Mutating a minibinder against a BclA C-terminal domain

The target is a BclA C-terminal domain-containing protein from Bacillota.

Target sequence: MSYVETPDGIELNFIIPRGDTGPGGGGGGLLAYGGKYNDSAQTLNLLIGAEQQLPLPVDMPASNVDLAPVNALTIVTSGVYEINYMFNASASLGAAVTLAVRRNGAAIPSTEERHLLAIATESIYSGSVIETLSAGDIIDMAVSAAIALTLTLSTGVTVTLSVKRLDDALAN

Starting minibinder: QSFLDPDNTIRVRVRDKDGEEMTVIALNTEEGKRDRRRMIDQFRAAGGVVLSAVNFDTEYVLQ

Computed backbone of the complex, before any changes:
Amino acid sequence: MSYVETPDGIELNFIIPRGDTGPGGGGGGLLAYGGKYNDSAQTLNLLIGAEQQLPLPVDMPASNVDLAPVNALTIVTSGVYEINYMFNASASLGAAVTLAVRRNGAAIPSTEERHLLAIATESIYSGSVIETLSAGDIIDMAVSAAIALTLTLSTGVTVTLSVKRLDDALAN
Amino acid sequence: QSFLDPDNTIRVRVRDKDGEEMTVIALNTEEGKRDRRRMIDQFRAAGGVVLSAVNFDTEYVLQ
Repeated sequence: MSYVETPDGIELNFIIPRGDTGPGGGGGGLLAYGGKYNDSAQTLNLLIGAEQQLPLPVDMPASNVDLAPVNALTIVTSGVYEINYMFNASASLGAAVTLAVRRNGAAIPSTEERHLLAIATESIYSGSVIETLSAGDIIDMAVSAAIALTLTLSTGVTVTLSVKRLDDALAN
Repeated sequence: QSFLDPDNTIRVRVRDKDGEEMTVIALNTEEGKRDRRRMIDQFRAAGGVVLSAVNFDTEYVLQ
């Protein structure tokens, strides 16, 4: 007796599981990635009490991450993401600054760093974090300080931001 | 030359309008004096105060 029908409850119902019903089952690895960076020398004038969005004008390779926003990334597919970032700057005054990766304009807590920038010498800050992101989330970077100061982004790559989807969004 | 030369830097402690204290480091060059003065003026205009200013090995009070 073949049907084993019972078992079939198995087969047909889920063997054509979702969007991977095609033969490309092996292609289900990393489904989303993208990033941006800055390689243009410039200055940023920080105002007291205001966050300054960092420049990210140059696209990295991307798939299922929307690079259209200026200085930002838009998440297309919800999921668990690795976020990687780097910031390199010097300041007109040695002062503490706060760097963060933001989700929809709000600092992602695991990326929020307070650093003393050295006068006339570049300081590099970087990190790698894991976050659950939703489709439509806008990811960018910002810096702020409690005093007004000028930051210098010199030649070379001074800002990077990238995301890589690791898994589906957590249930519940 | 070293940008961190103690003989050419001054540490300024300030407090903002919300009571948060922070340290600002400036060069004692003519450009650094202008930057420090501008920062202090803007900080005071925003309701902050200057607490002290010191060289690496000495302490002075800025007025």

Every structure and binding outcome here comes from computation, and none has been measured.

We begin with the binder mutations F3P/R38A/V49K, in a loop, the helix and the third strand. None of the old residues steadily touches the target. If I had to sum up the prediction in a word, it would be worse. The variant cannot be placed reliably on the target, which the contacts do not explain. The starting sequence remains our working design, and only an improvement replaces it.

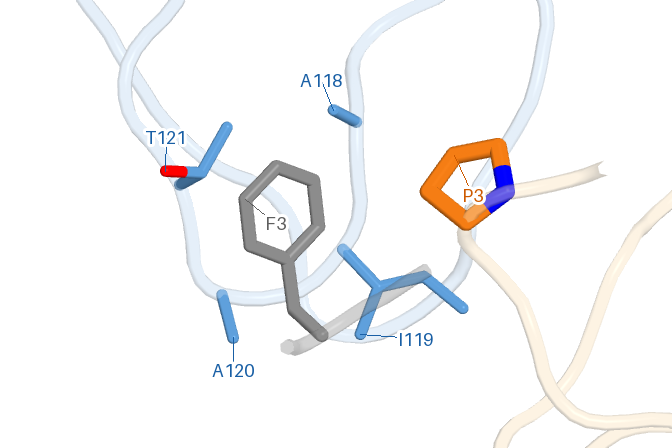
F3P near target residues A118 to T121, with the old side chain gray, the new one orange and the target's residues blue. Each close-up shows one of several predicted models, with close polar atoms joined by dashes; the text goes by what most predictions agree on, which may be fewer bonds.

Next is S2N/M22E/M39F. Binder S2 makes no steady contact, M22 on the second strand rests on target A146, and M39 in the helix lies against target L93 and I147. This variant is predicted to lose affinity, and its position is uncertain. A charge beside alanine, or a rigid ring replacing flexible methionine, may suit this nonpolar patch poorly.

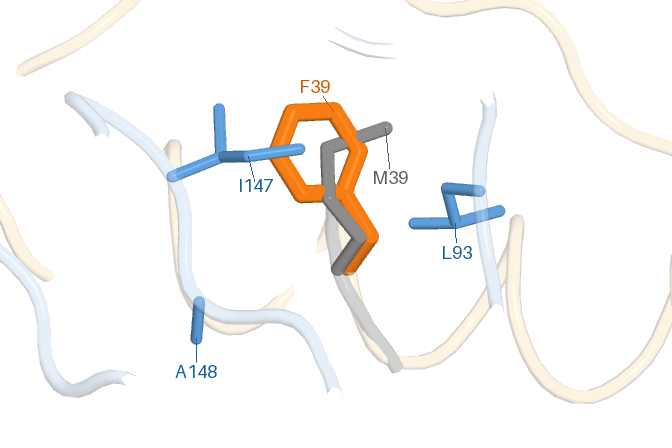
M39F with target L93, I147 and A148.

In T23I/I25W/F43Y, binder T23 grazes target G94 to A96, and helix residue F43 leans on target I147. Binder I25 forms a backbone hydrogen bond with target G94 and touches both it and target I119. The predicted affinity class is essentially unaltered, so the working design stays. Binder W25 keeps the hydrogen bond and trades target I119 for L116, Y43 still meets target I147, and M22 now reaches it too. Preserving the backbone pairing and nonpolar contact probably explains the tolerance.

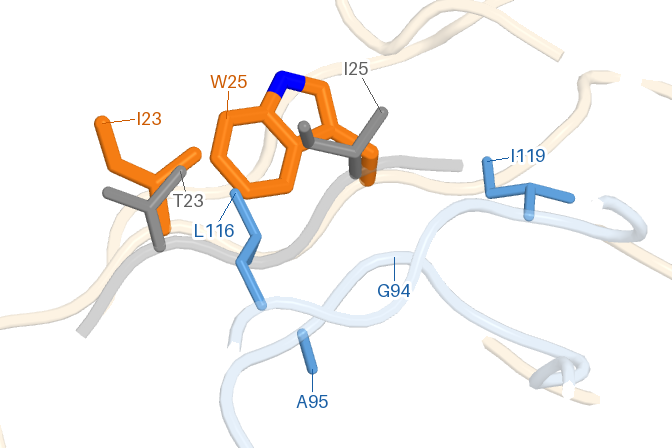
I25W and T23I with target G94, A95, L116 and I119.

Now take F3P/V14I/M22Q/D35K. Binder F3 and V14 have no steady contacts, M22 touches target A146, and D35 in the helix touches target L93. One would expect this variant to bind far more tightly, and it becomes the working design. Binder Q22 hydrogen-bonds to the backbone of target A96, I14 brushes target I147, and K35 skims target S92 and L93. Binder F43 adds target A146, while I25 no longer presses against G94. Glutamine's amide offers polar pairing that methionine cannot, a plausible source of the gain, although no mutation is isolated.

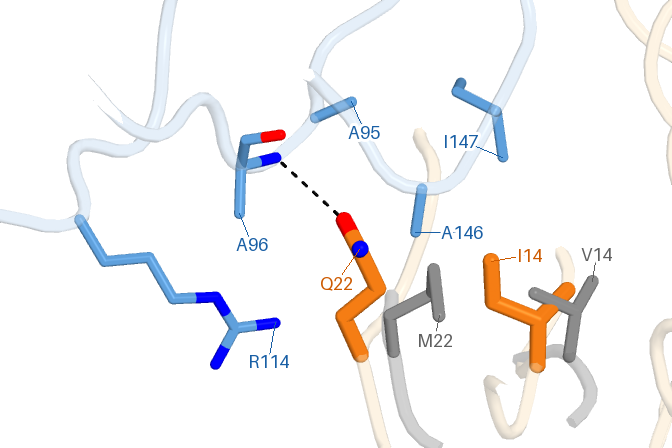
M22Q and V14I with target A95, A96, R114, A146 and I147.

E20D/V24T/I25L alters the second strand. In the working design, binder E20 forms a salt bridge with target R114, V24 sits against target L93 and I147, and I25 pairs with target G94 and touches I119. In a word, the prediction is worse, and by a lot. No dependable arrangement emerges. Aspartate has less reach, threonine brings a hydroxyl into a greasy contact, and leucine favors strands less than isoleucine, so any could contribute.

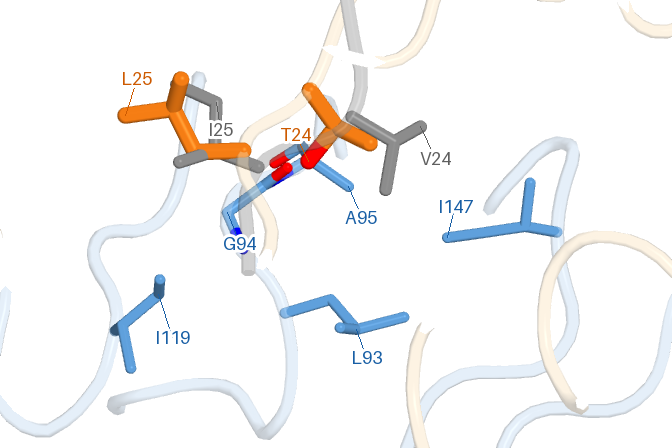
V24T and I25L with target L93, G94, I119 and I147.

E20Y/Q22M/V24Q/M39I replaces the binder's partners for target R114 and A96, along with V24 and M39, which share target L93 and I147. The variant loses much of its predicted affinity and has no settled placement. Removing polar links while putting an amide against hydrophobic side chains is a likely cause.

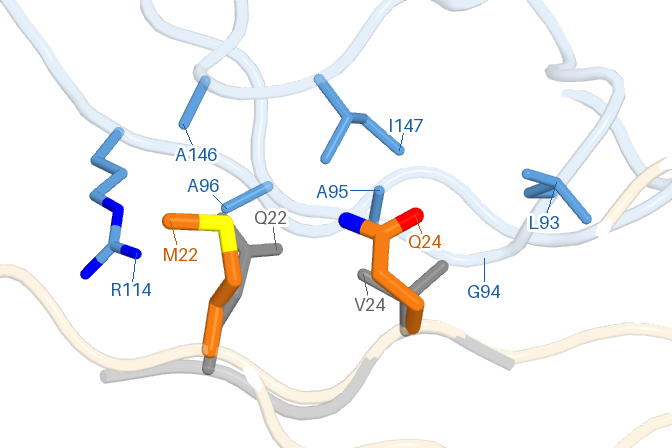
V24Q and Q22M with target L93, A96, R114 and I147.

P3F/E20D/Q22M restores the starting residues at binder position 3, which lacks steady contact, and position 22, which bonds to target A96. It also shortens the partner of target R114. The computed affinity class is badly compromised, and the geometry is uncertain. With the main nonpolar contact residues unchanged, suspicion falls on the polar links.

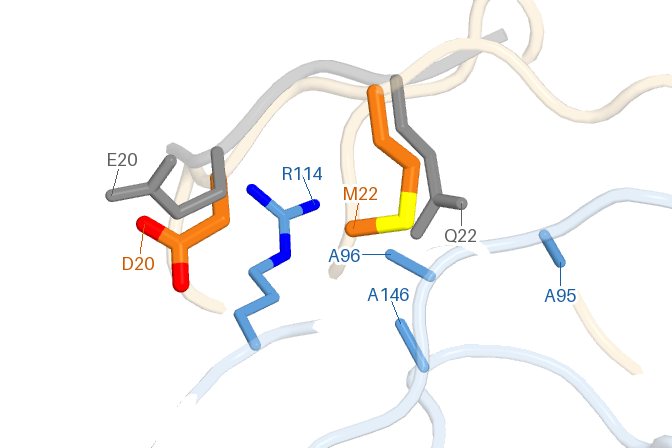
Q22M and E20D with target A96, R114 and A146.

In Q22Y/L27S/K35Y, binder Q22 bonds to target A96, L27 on the same strand covers target I119, and K35 lightly touches target S92 and L93. One would expect much weaker binding than for the working design. The complex is poorly defined, perhaps because tyrosine cannot mimic the amide and serine is too small and polar to cover isoleucine.

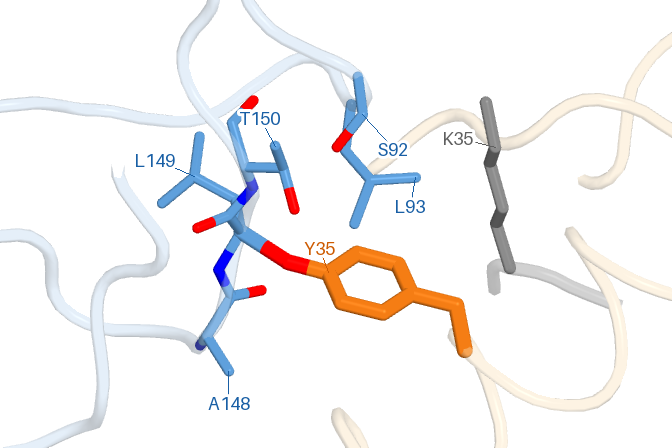
K35Y with target S92, L93 and A148 to T150.

Consider D16G/E20R/I25L/A26L. Binder D16 on the first strand touches target A146, E20 pairs with target R114, I25 meets target G94 and I119, and A26 grazes target L93 and I119. My summary of this prediction is much worse, with no trustworthy binding geometry. Arginine facing arginine would turn attraction into repulsion, and glycine may loosen the binder's sheet.

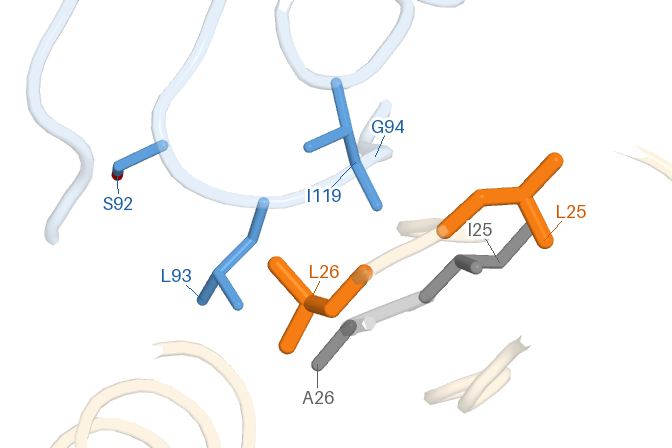
I25L and A26L with target S92, L93, G94 and I119.

I14W/Q22L/A26W changes binder I14, which brushes target I147, Q22, which bonds to target A96, and A26, which skims target L93 and I119. The modelled affinity drops sharply, and the binder finds no clear position. Leucine's side chain cannot hydrogen-bond, and the tryptophans may simply lack room.

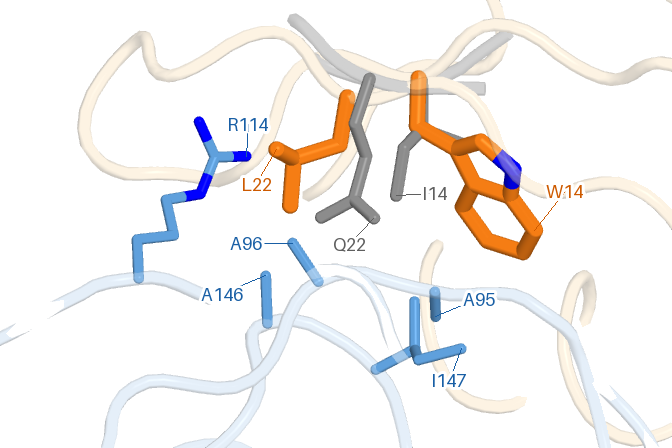
Q22L and I14W with target A96, R114, A146 and I147.

I14F/E20D/K35M alters the binder's light contacts with target I147, S92 and L93, and its salt bridge to target R114. The predicted affinity class is severely compromised, with an unreliable placement. E20D has now appeared in several large losses, suggesting that glutamate's length matters, though it always comes with other mutations.

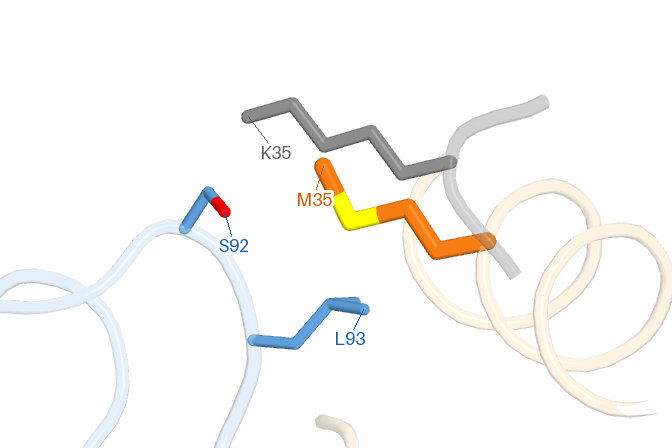
K35M with target S92 and L93.

In L27Q/K35F/R36L, binder L27 covers target I119, while K35 and R36 in the helix make glancing contact with target L93, and K35 with S92 too. One would expect far weaker binding, and the arrangement is again uncertain. Like serine, glutamine at position 27 may be a poor partner for isoleucine.

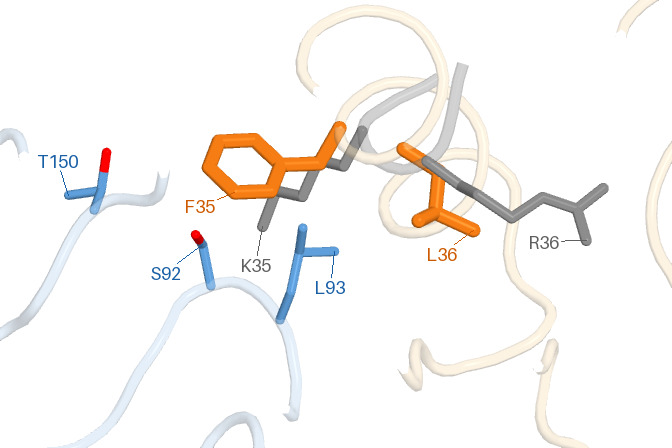
K35F and R36L with target S92, L93 and T150.

Next comes I25T/L27F/V54T. Binder I25 and L27 both touch target I119, I25 also pairs with target G94, and V54 on the third strand has no steady contact. In a word, the prediction is better, and this becomes the working design. Binder T25 gives up target I119 but keeps the backbone bond, while F27 spans target I119 and A120. The broader ring may more than repay the lost contact. Binder T54 stays out of the interface.

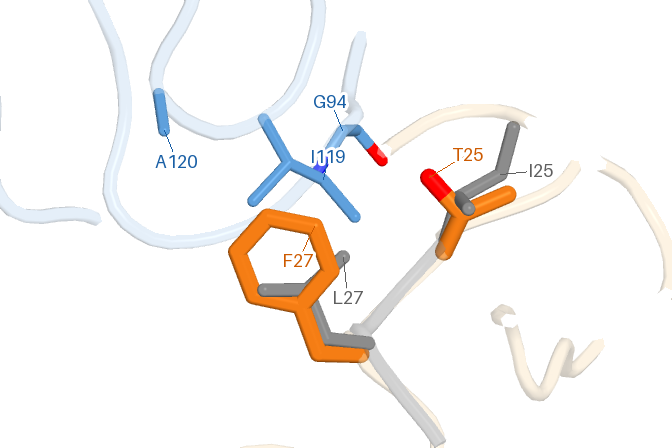
I25T and L27F with target G94, I119 and A120.

In L4M/T23N/F27I/F43W, binder L4 has no steady contact, T23 grazes target G94, F27 spans target I119 and A120, and F43 lies against target A146 and I147. The variant is predicted to lose a great deal of affinity. Binder I27 keeps only target I119, W43 shifts to target I48, and the bond from Q22 to target A96 disappears. Tryptophan may be too large here, displacing neighboring contacts.

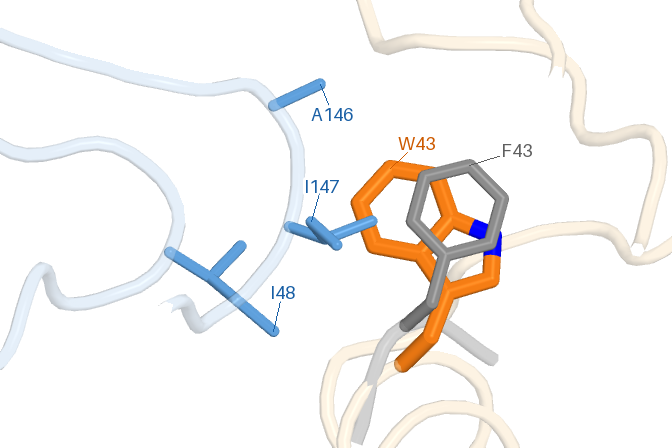
F43W with target I48, A146 and I147.

T25I/T29D/R36M changes binder T25, whose backbone pairs with target G94, T29, a loop residue without steady contact, and R36, which brushes target L93. The predicted affinity class is improved, and all three mutations enter the working design. Binder I25 keeps the backbone bond and regains target I119, while D29 and M36 make no steady contact. Restored hydrophobic contact is the visible explanation, hinting that the earlier gain came despite threonine.

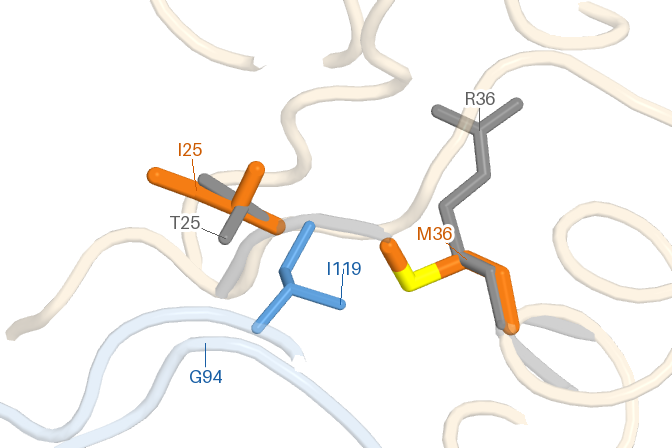
T25I and R36M with target G94 and I119.

I14V/D16S/A26T edits glancing contacts: binder I14 with target I147, D16 with target A146, and A26 with target L93 and I119. One would expect weaker binding than for the working design. Binder V14 and S16 lose touch with the target, although T26 settles against target L93 and K35 gains a hydrogen bond to the backbone of target S92. New contacts need not mean better predicted binding, and the first strand may matter more than its light touch suggests.

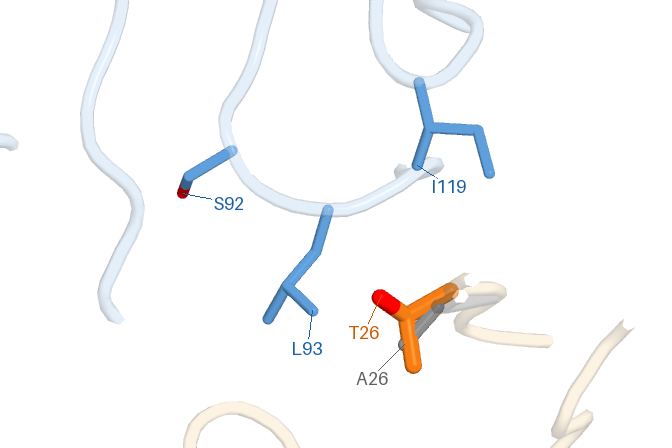
A26T with target S92, L93 and I119.

In I14M/V24I/A26T/A46K, binder I14 and A26 have the light contacts just described, V24 sits against target L93 and I147, and A46 in the helix meets target I48. Summed up, the prediction is far worse, with no reliable placement. Every substitution adds bulk, so crowding is plausible, and lysine also brings charge beside a hydrophobic residue.

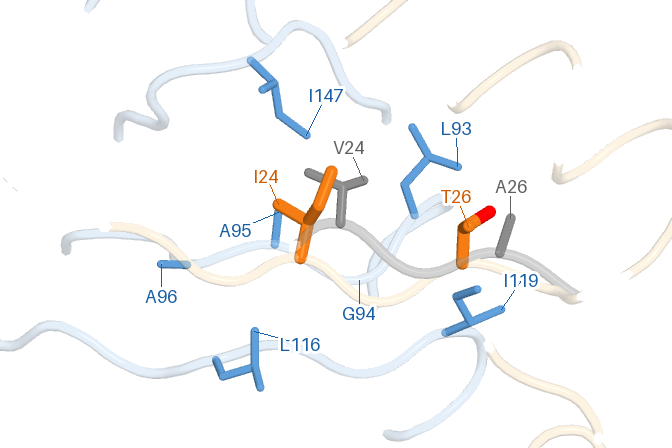
V24I and A26T with target L93, G94, I119 and I147.

For I14V/I25T/F27M/K35D, binder I14 brushes target I147, I25 and F27 share target I119, and K35 now rests on target L93. The variant loses predicted affinity. Binder V14 loses its contact and T25 keeps only its backbone bond to target G94, while M27 and D35 retain their partners. Thinner nonpolar coverage may be responsible.

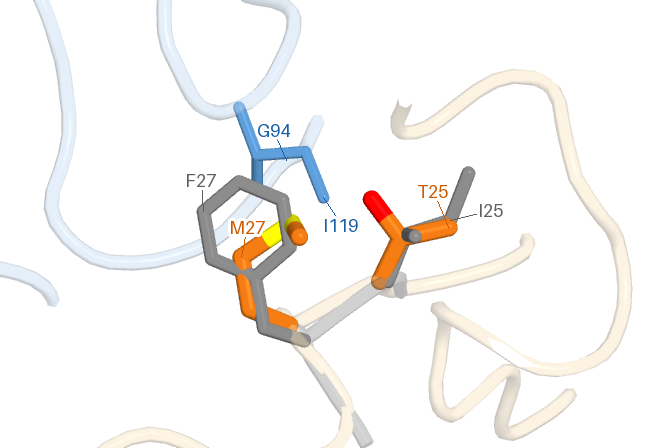
I25T and F27M with target G94 and I119.

In Q22H/T23M/K35F/M39I, binder Q22 bonds to target A96, T23 grazes target G94, K35 touches target L93, and M39 lies against target L93 and I147. The computed affinity class is heavily compromised, and the binder's position is unresolved. Histidine may not reproduce glutamine's bonding geometry, and the helix substitutions may fit poorly around target L93.

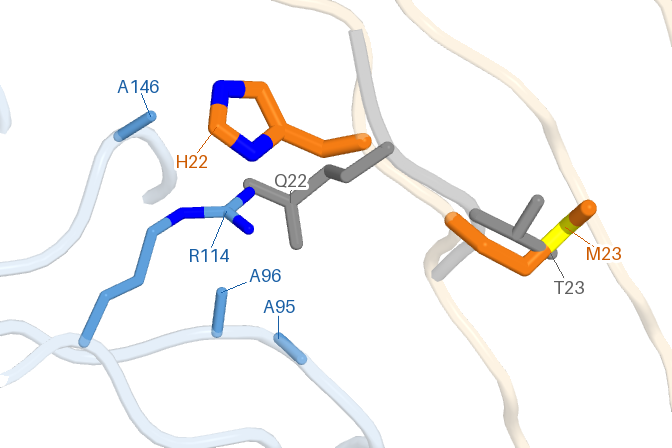
Q22H and T23M with target A95, A96, R114 and A146.

The best design overall is the one reached with T25I/T29D/R36M. It differs from the start by F3P/V14I/M22Q/L27F/T29D/D35K/R36M/V54T and is predicted to bind far better, with a confidently modelled interface.

Final minibinder: QSPLDPDNTIRVRIRDKDGEEQTVIAFNDEEGKRKMRRMIDQFRAAGGVVLSATNFDTEYVLQ

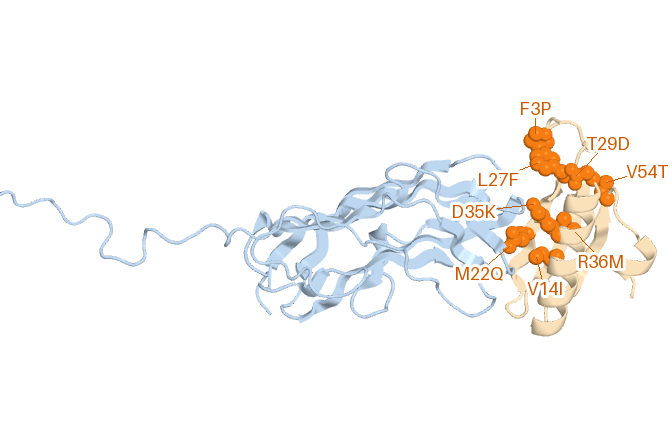
The final complex, with the target pale blue, the binder pale orange and side chains that differ from the start as orange spheres.

For this target, the predictions favor a binder strand paired through position 25 with the backbone of target G94, and glutamine at binder position 22 bonding to the backbone of target A96. Hydrophobic side chains surround these bonds: binder V24 and M39 against target L93 and I147, I25 and F27 against target I119, F43 against target I147, and a small A46 against target I48. Lysine at binder position 35 adds contact with target L93. Glutamate at binder position 20 also seems worth keeping, although its salt bridge to target R114 is not among the final design's main contacts.

The predictions argue against replacing binder Q22 or E20, putting polar residues at positions 24 and 27, crowding positions 14 and 26, and placing aromatic rings at position 35 or tryptophan at 43. Since every variant combines mutations, these preferences are inferences from groups of changes.